Scientist: What surface does this 87-residue minibinder cover on its target, an Activator of Hsp90 ATPase 1 family protein from Cytophagales?

Target: MSNKLTLKTSVLIQASVSEVWDALTNPVPVKAYFFGTNLLTDWTVGDPIRFTGVWDGGAYEDKGMVPAFVPERYLSYNYWSSFSGMEDVPEHYVAIAYIVESVEQGTQLTVTQNKRKDEEAWAHSEKSRQILLAEMKKLLGK

Starting binder: MSEYFSKEEIKEFKKLAKKVLKEYKLDYGDPDIDLKYAEIEQPMYDEDEVILVFVFQKNKKDPTKYNLVVNFKDDGSAKLIAFNKIK

This is the structural model for those sequences.
């Protein structure tokens, strides 16, 4: 029985774990596949993470902190988006985690994210994550 | 965190996590690693499983902190997802 809802998406990327990990953590590839978004973090557990950019002509910021960072295996962060329409308070932060696994044909990348409370926000979040994963896969693979 | 799980549930998760540390020999030869004061961060869960992130010190004499990530299933099993020493 679920007390919270989680969006879970997996994709197989024909690249090494190191290449996928670099795409998740290095601001350079992030800017490329994440439509110009700037990733700002030192990936230190307990420290801030920010994503900044311009969307539909307006500046945005996603901000939060990093609870876990295990090189080339697992990272997580939480964030609040300036575009969320909700107050910047802890209960409005969204949790996200990435799991990378070496598999026979490349790297299995699994993304988990706590589901939004309403169905429209849920569908939007799922679609957005799918688009980003597809762009990352395009950037890294053939 | 306590708003998602009872004190009893948290205690059981920590007990299972300690077994995972021992199973994978990540207790550094210290069979008395105590997760009593471990911080639990950012639960991710669905209908039949929970993933918890633990941040803890091995003991009070060692200032080093660790990430332990464990997947707990409804059948009582627990699987190691990730473990690392935090710099």
């Amino acid at each position: 029985m679920s007390n919270k809802l989680t969006l879970k998406t997996s994709v197989l990327i024909q690249a090494s774990v190191s290449e996928v990990w670099d795409a998740l953590t290095n601001p350079v590839p992030v800017k490329a596949y994440f439509f110009g978004t700037n990733l700002l973090t030192d990936w230190t557990v307990g420290d801030p993470i920010r994503f900044t950019g311009v969307w539909d002509g307006g500046a945005y910021e996603d901000k939060g902190m990093v609870p876990a960072f295990v090189p080339e295996r697992y990272l997580s962060y939480n964030y609040w988006s300036s575009f969320s329409g909700m107050e910047d308070v802890p209960e409005h932060y969204v949790a996200i985690a990435y799991i990378v696994e070496s598999v026979e044909q490349g790297t299995q990348l699994t993304v988990t994210q706590n589901k939004r409370k309403d169905e429209e926000a849920w569908a939007h979040s799922e679609k957005s994550r799918q688009i980003l994963l597809a762009e990352m896969k395009k950037l890294l693979g053939k | 965190m306590s708003e998602y799980f009872s004190k009893e549930e948290i205690k059981e998760f920590k007990k299972l996590a300690k077994k995972v540390l021992k199973e994978y020999k990540l207790d550094y030869g210290d069979p008395d690693i105590d997760l009593k004061y471990a911080e639990i961060e950012q639960p991710m869960y669905d209908e039949d499983e929970v993933i918890l992130v633990f941040v803890f010190q091995k003991n009070k004499k060692d200032p080093t902190k660790y990430n332990l990530v464990v997947n707990f299933k409804d059948d009582g099993s627990a699987k190691l997802i990730a473990f690392n020493k935090i710099k």

Colleague: Mostly strands, including the target's A68, V70, Y74, A95 and I96, plus loop residues V45 and P67. All structures and outcomes here are computed, not measured.

Scientist: For the first round, consider editing the binder from A to W at position 82 and F to I at position 83. Does that raise, lower, or preserve predicted binding?

Colleague: It lowers it sharply. On the binder's fourth strand, A82 rests against target V70 and Y74, while F83 only grazes V70. The variant has no reliable placement. Tryptophan may crowd the interface, but neither edit is isolated.

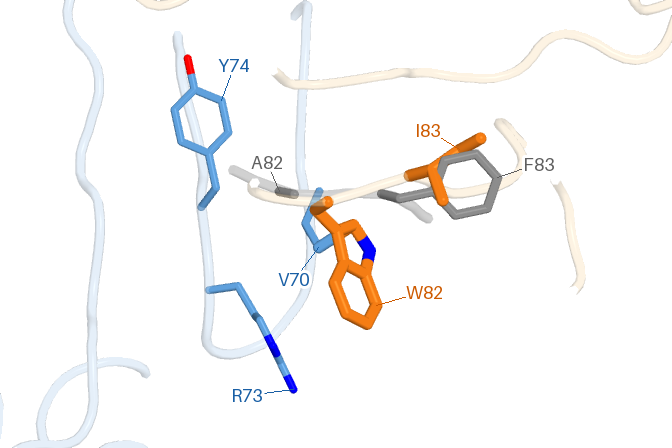
A to W at position 82 and F to I at position 83 near target V70, R73 and Y74, with old side chains gray, new ones orange and target residues blue. The close-ups each come from a single predicted structure, whose polar contacts are dashed; the description keeps to bonds found in a majority of the models.

Scientist: Would Y to F at position 45 be a step backward?

Colleague: No, a predicted step forward, and it becomes the running best. This first-strand residue keeps its backbone hydrogen bond to target T6 and its contact with N3, and adds K4. Dropping the hydroxyl may let the ring settle against that lysine's hydrocarbon stem.

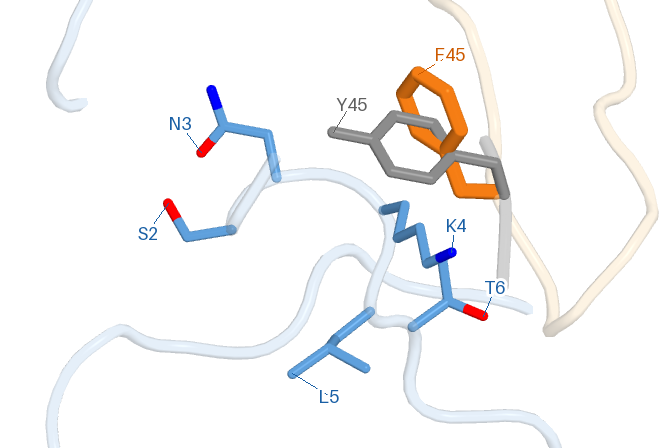
Y to F at position 45, beside target N3, K4 and T6.

Scientist: Is E to V at position 41 bad news for binding?

Colleague: No, the prediction is neutral, so the edit is set aside. Both side chains reach from the first strand to target P67, suggesting that this contact needs no charge.

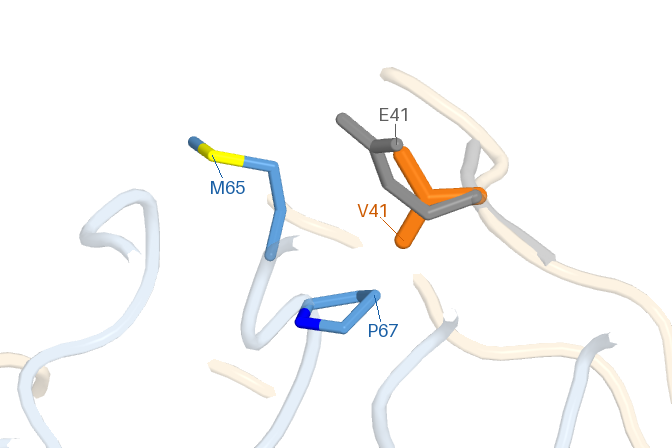
E to V at position 41, near target M65 and P67.

Scientist: Is binding diminished with M to R at position 44?

Colleague: Yes, predicted binding is greatly diminished. This first-strand methionine nestles among target A95, I96, A97, T112 and Q113. Arginine yields no convincing complex, probably because its charge is costly to bury there.

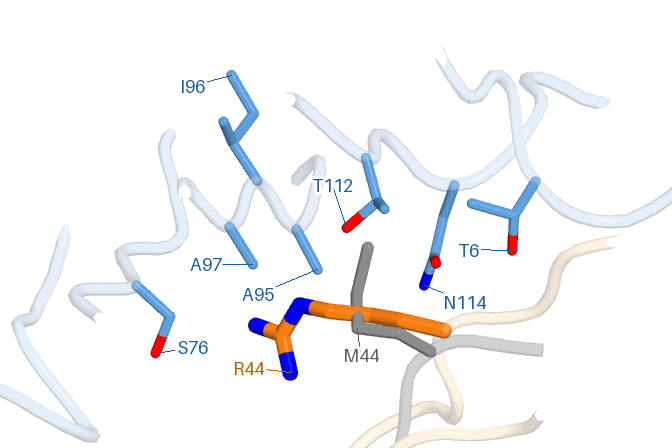
M to R at position 44, among target A95, I96, A97 and T112.

Scientist: Is V to S at position 55 a neutral change?

Colleague: No, it's predicted to be detrimental. The second-strand valine brushes target V45 and P67, and serine brushes only P67. Such faint contacts explain little, though serine may support the strand less well.

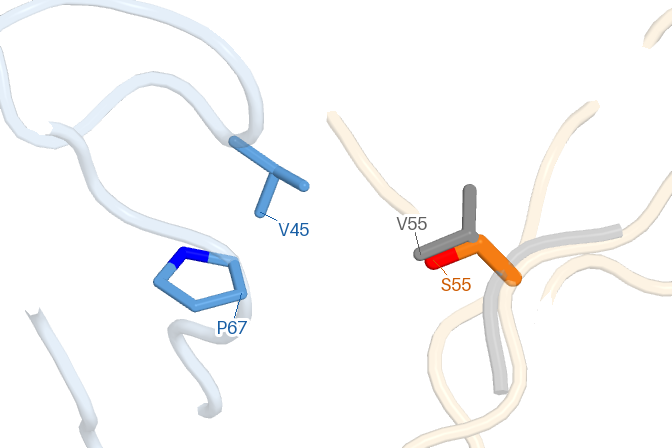
V to S at position 55, near target V45 and P67.

Scientist: Is the variant with F to M at position 45 and V to I at position 55 predicted to be the better binder?

Colleague: No, predicted worse. Methionine keeps target K4 and T6 but loses N3, while isoleucine meets P67 more fully. Binder E49 gains a salt bridge to target K8, but binder Q42 loses hydrogen bonds to target N78 and I96. Either edit could be responsible.

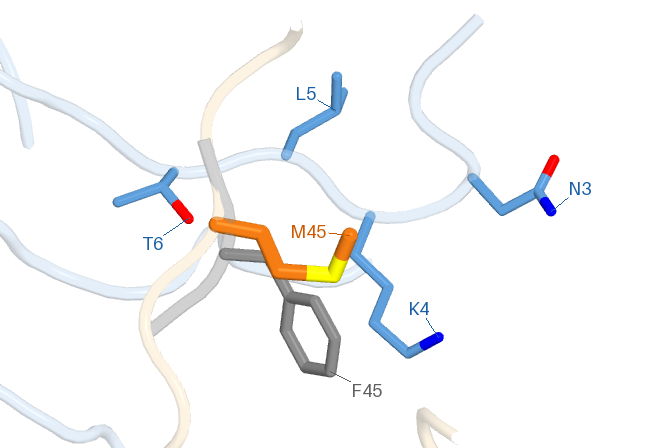
F to M at position 45, beside target N3, K4 and T6.

Scientist: Consider I to T at position 81. Does it raise, lower, or preserve binding?

Colleague: It lowers predicted binding steeply. This fourth-strand isoleucine lies against target Y74, and its backbone hydrogen-bonds to R73. With threonine the docking is uncertain, perhaps because a smaller, polar side chain covers the aromatic ring poorly.

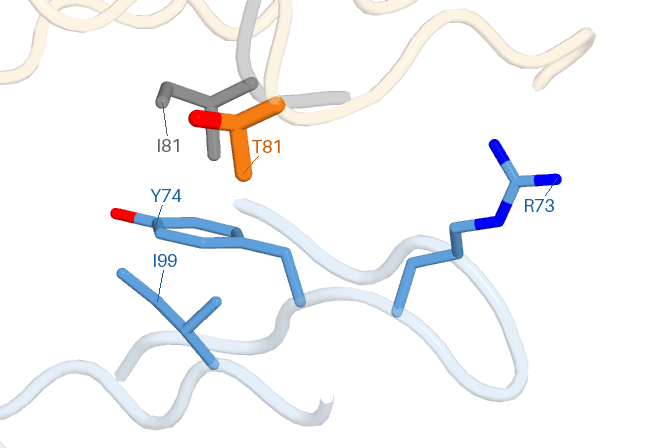
I to T at position 81, near target R73, Y74 and I99.

Scientist: Would A to V at position 82 be a step backward?

Colleague: Yes, modelled binding worsens greatly. Alanine sits against target V70, and with valine no dependable arrangement emerges. Both are nonpolar, so lack of room is the likely problem.

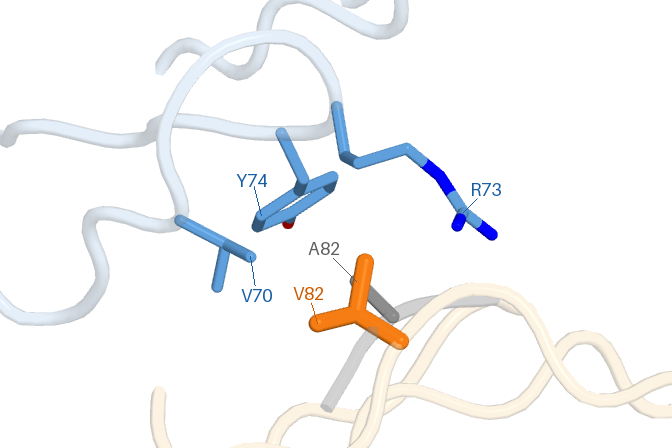
A to V at position 82, facing target V70, R73 and Y74.

Scientist: Is T to S at position 64 bad news?

Colleague: No, it's neutral news in the prediction. Neither residue makes lasting contact with the target from this binder loop, and threonine stays.

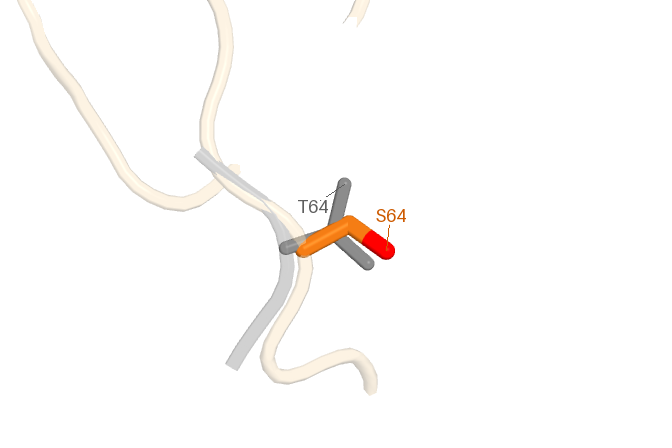
T to S at position 64, with no target residue close enough to draw.

Scientist: Is binding diminished with F to Q at position 45?

Colleague: Yes, it's predicted to fall. The backbone bond to target T6 survives, but packing against N3 and K4 goes, and binder Q42 loses its bond to target N78. A flexible amide seems a poor substitute for the ring.

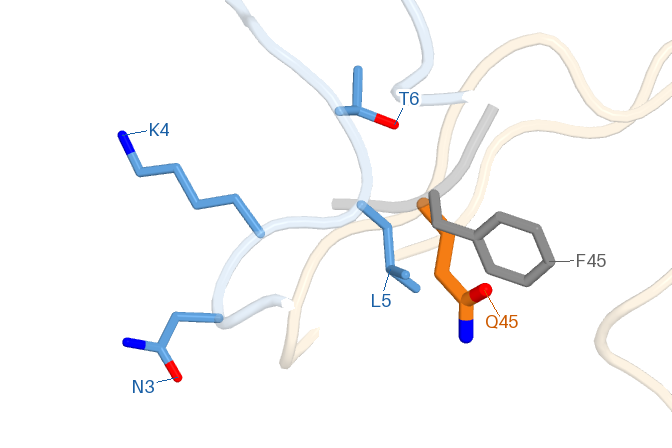
F to Q at position 45, beside target N3, K4 and T6.

Scientist: Are F to I at position 45 and N to H at position 67 neutral together?

Colleague: Yes, neutral as modelled, and neither is kept. Isoleucine only skims the target, losing the T6 bond. On the third strand, histidine retains asparagine's contact with target A68 and bond to the P67 backbone, loses the F69 bond, and adds contact with V45. Gains and losses may cancel.

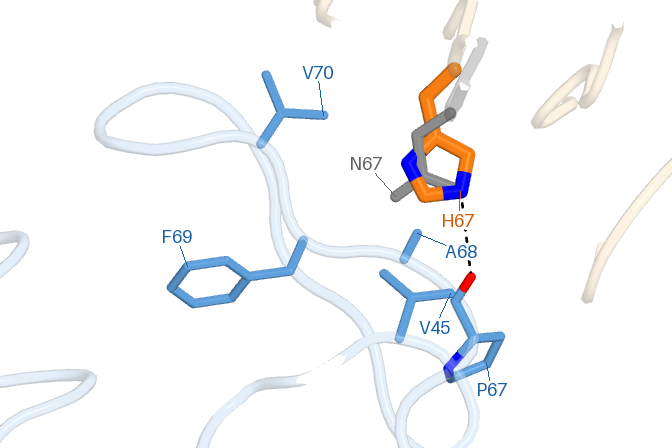
N to H at position 67, near target V45, P67, A68 and F69.

Scientist: Do Y to F at position 4 and D to Q at position 46 give the better predicted binder?

Colleague: No, a comparable one, so the running best stands. Loop position 4 trades contact with target N3 for a light touch on S2. Position 46 still meets target K8 but loses the salt bridge. A new backbone bond from binder F45 to target N114 may compensate.

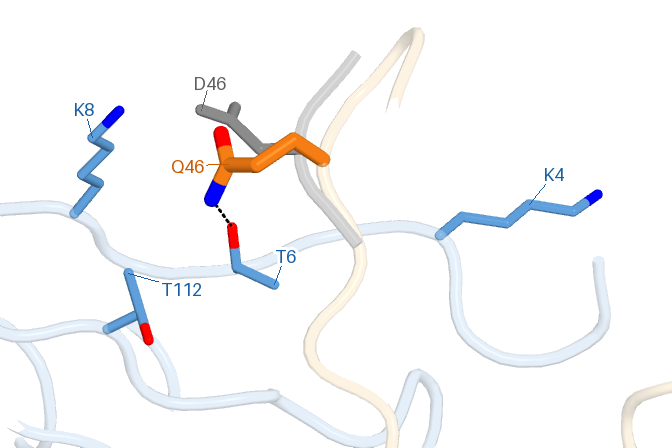
D to Q at position 46, near target T6, K8 and T112.

Scientist: Consider A to Y at position 82. Does binding rise, fall, or hold?

Colleague: It falls a long way in the prediction. Alanine fits against target V70, whereas the tyrosine variant cannot be placed with confidence, again suggesting crowding.

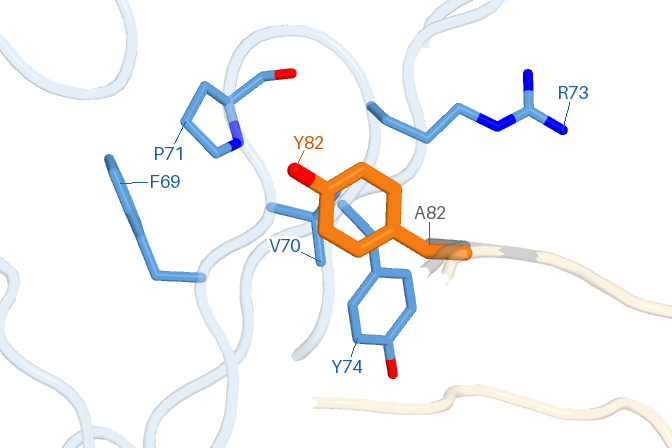
A to Y at position 82, laid onto the earlier design's pose near target V70, R73 and Y74.

Scientist: Would Q to W at position 42 with N to W at position 84 be a step backward?

Colleague: Yes, a large predicted one. Binder Q42, on the first strand, hydrogen-bonds to target N78 and the backbones of Y77 and I96, while binder N84, on the fourth, touches target V70. No trustworthy complex emerges, and either bulky ring might be the obstacle.

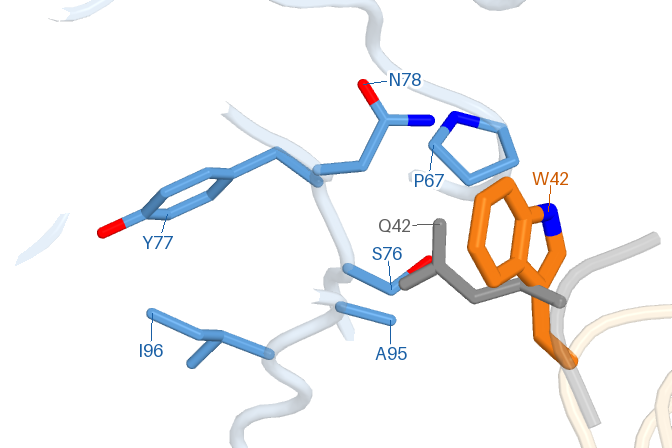
Q to W at position 42, near target Y77, N78 and I96.

Scientist: Is Q to E at position 42 bad news?

Colleague: Yes, predicted binding suffers. Glutamate keeps contact with target A95 but loses P67 and the hydrogen bonds. It has glutamine's shape, yet is charged and cannot donate a hydrogen bond to a backbone carbonyl, which probably matters here.

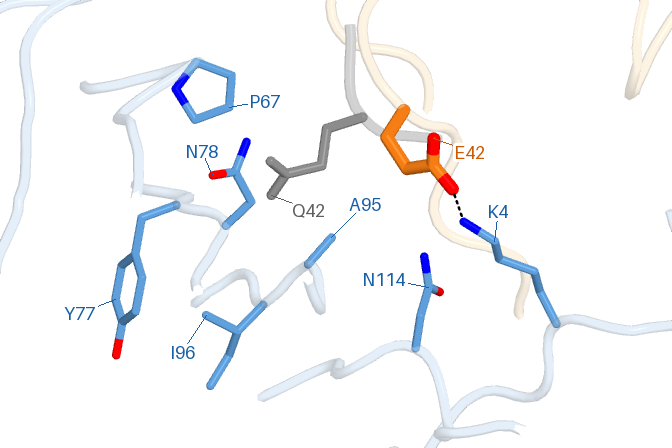
Q to E at position 42, near target Y77, N78, A95 and I96.

Scientist: Is binding diminished with E to V at position 41 and N to G at position 84?

Colleague: No, predicted binding is enhanced, and both edits join the running best. Valine keeps contact with target P67, glycine hardly reaches V70, and binder V50 picks up target M1. The valine edit was neutral alone, which points to the glycine or the combination. Removing a side chain may ease the fit.

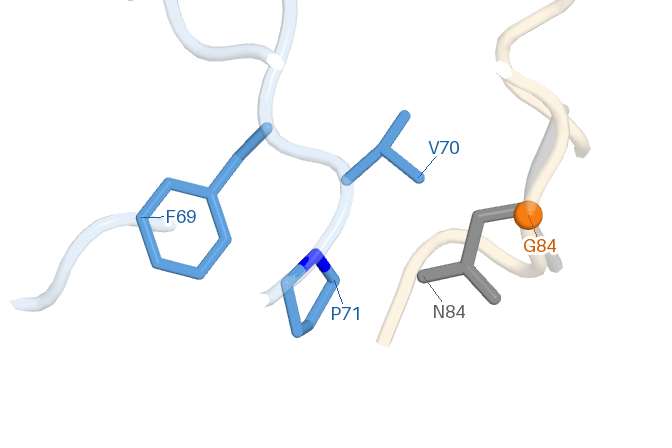
N to G at position 84, near target F69, V70 and P71.

Scientist: Is A to S at position 82 a neutral change?

Colleague: No, it's computed to be severely detrimental. Serine touches target V70 and R73 instead of V70 and Y74, and binder Q42 and N67 lose bonds to target S76 and P67, respectively. Even a hydroxyl seems too much for this snug, nonpolar spot.

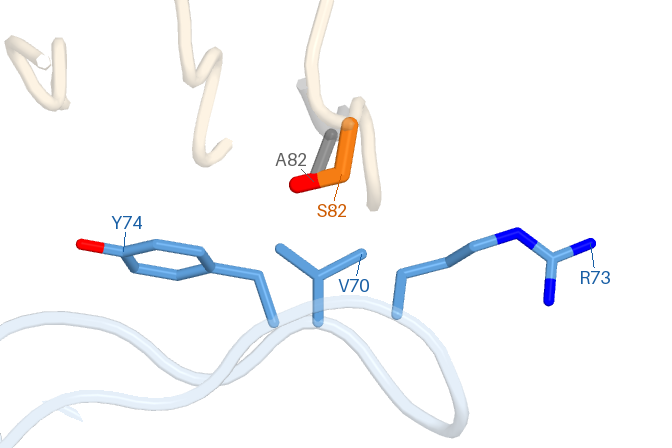
A to S at position 82, facing target V70, R73 and Y74.

Scientist: Is Q to I at position 42 predicted to give the better binder?

Colleague: No, predicted worse. In the running best, glutamine touches target P67 and A95 and bonds to S76 and the Y77 backbone. Isoleucine holds none of these, presumably lacking both the reach and the amide.

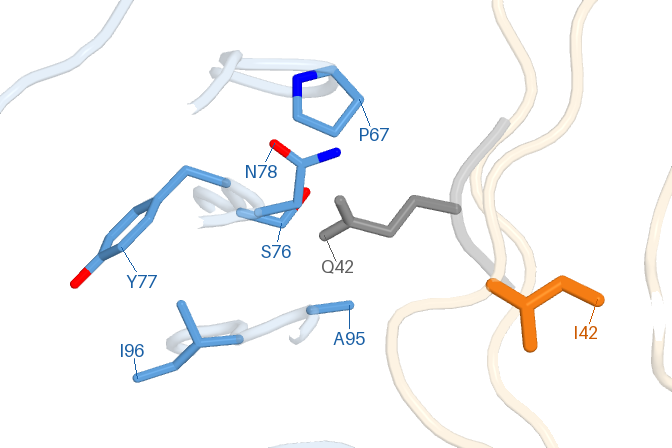
Q to I at position 42, near target P67, S76, Y77 and A95.

Scientist: Consider I to T at position 51. Does this round raise, lower, or preserve binding?

Colleague: It raises predicted binding, and the edit is kept. The second-strand isoleucine leans on target Y74, whereas threonine scarcely meets it, and binder V50 loses target M1. The contacts don't explain the gain.

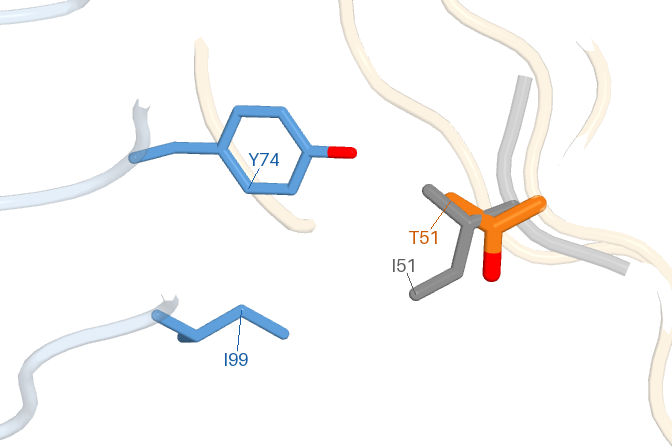
I to T at position 51, near target Y74 and I99.

Scientist: Which design is best overall?

Colleague: The one with E to V at position 41, Y to F at position 45, I to T at position 51 and N to G at position 84. Its interface is confidently modelled, and its predicted binding is far better than the starting binder's.

Final binder: MSEYFSKEEIKEFKKLAKKVLKEYKLDYGDPDIDLKYAEIVQPMFDEDEVTLVFVFQKNKKDPTKYNLVVNFKDDGSAKLIAFGKIK

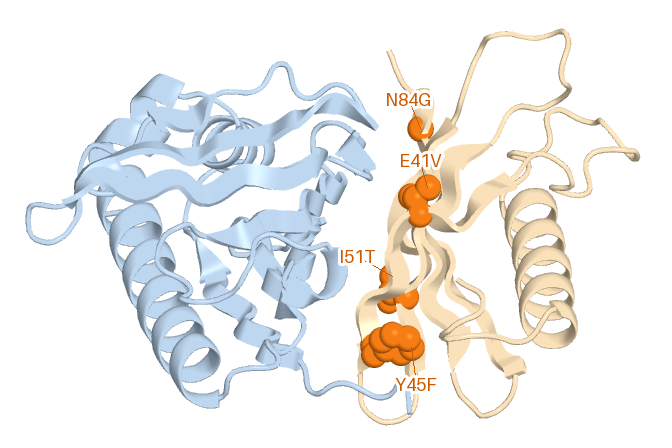
The whole final complex, with the target pale blue, the binder pale orange and side chains that differ from the start as orange spheres.

Scientist: So what does this target want from a binder?

Colleague: On the binder's first strand, the predictions favor glutamine at 42 for hydrogen bonding around target S76, and methionine at 44 to cover target A95 and I96. They favor phenylalanine at 45, whose backbone bonds to target T6, although the ring's earlier packing is not evident in the final complex.

Against target V70 and Y74, they favor nonpolar isoleucine at binder position 81 and tiny alanine at 82. Around that core, they prefer threonine at 51, valine at 55, and glycine at 84 alongside valine at 41. They argue against anything larger or more polar at 82, threonine at 81, arginine at 44, glutamine at 45, serine at 55, and giving up the amide at 42.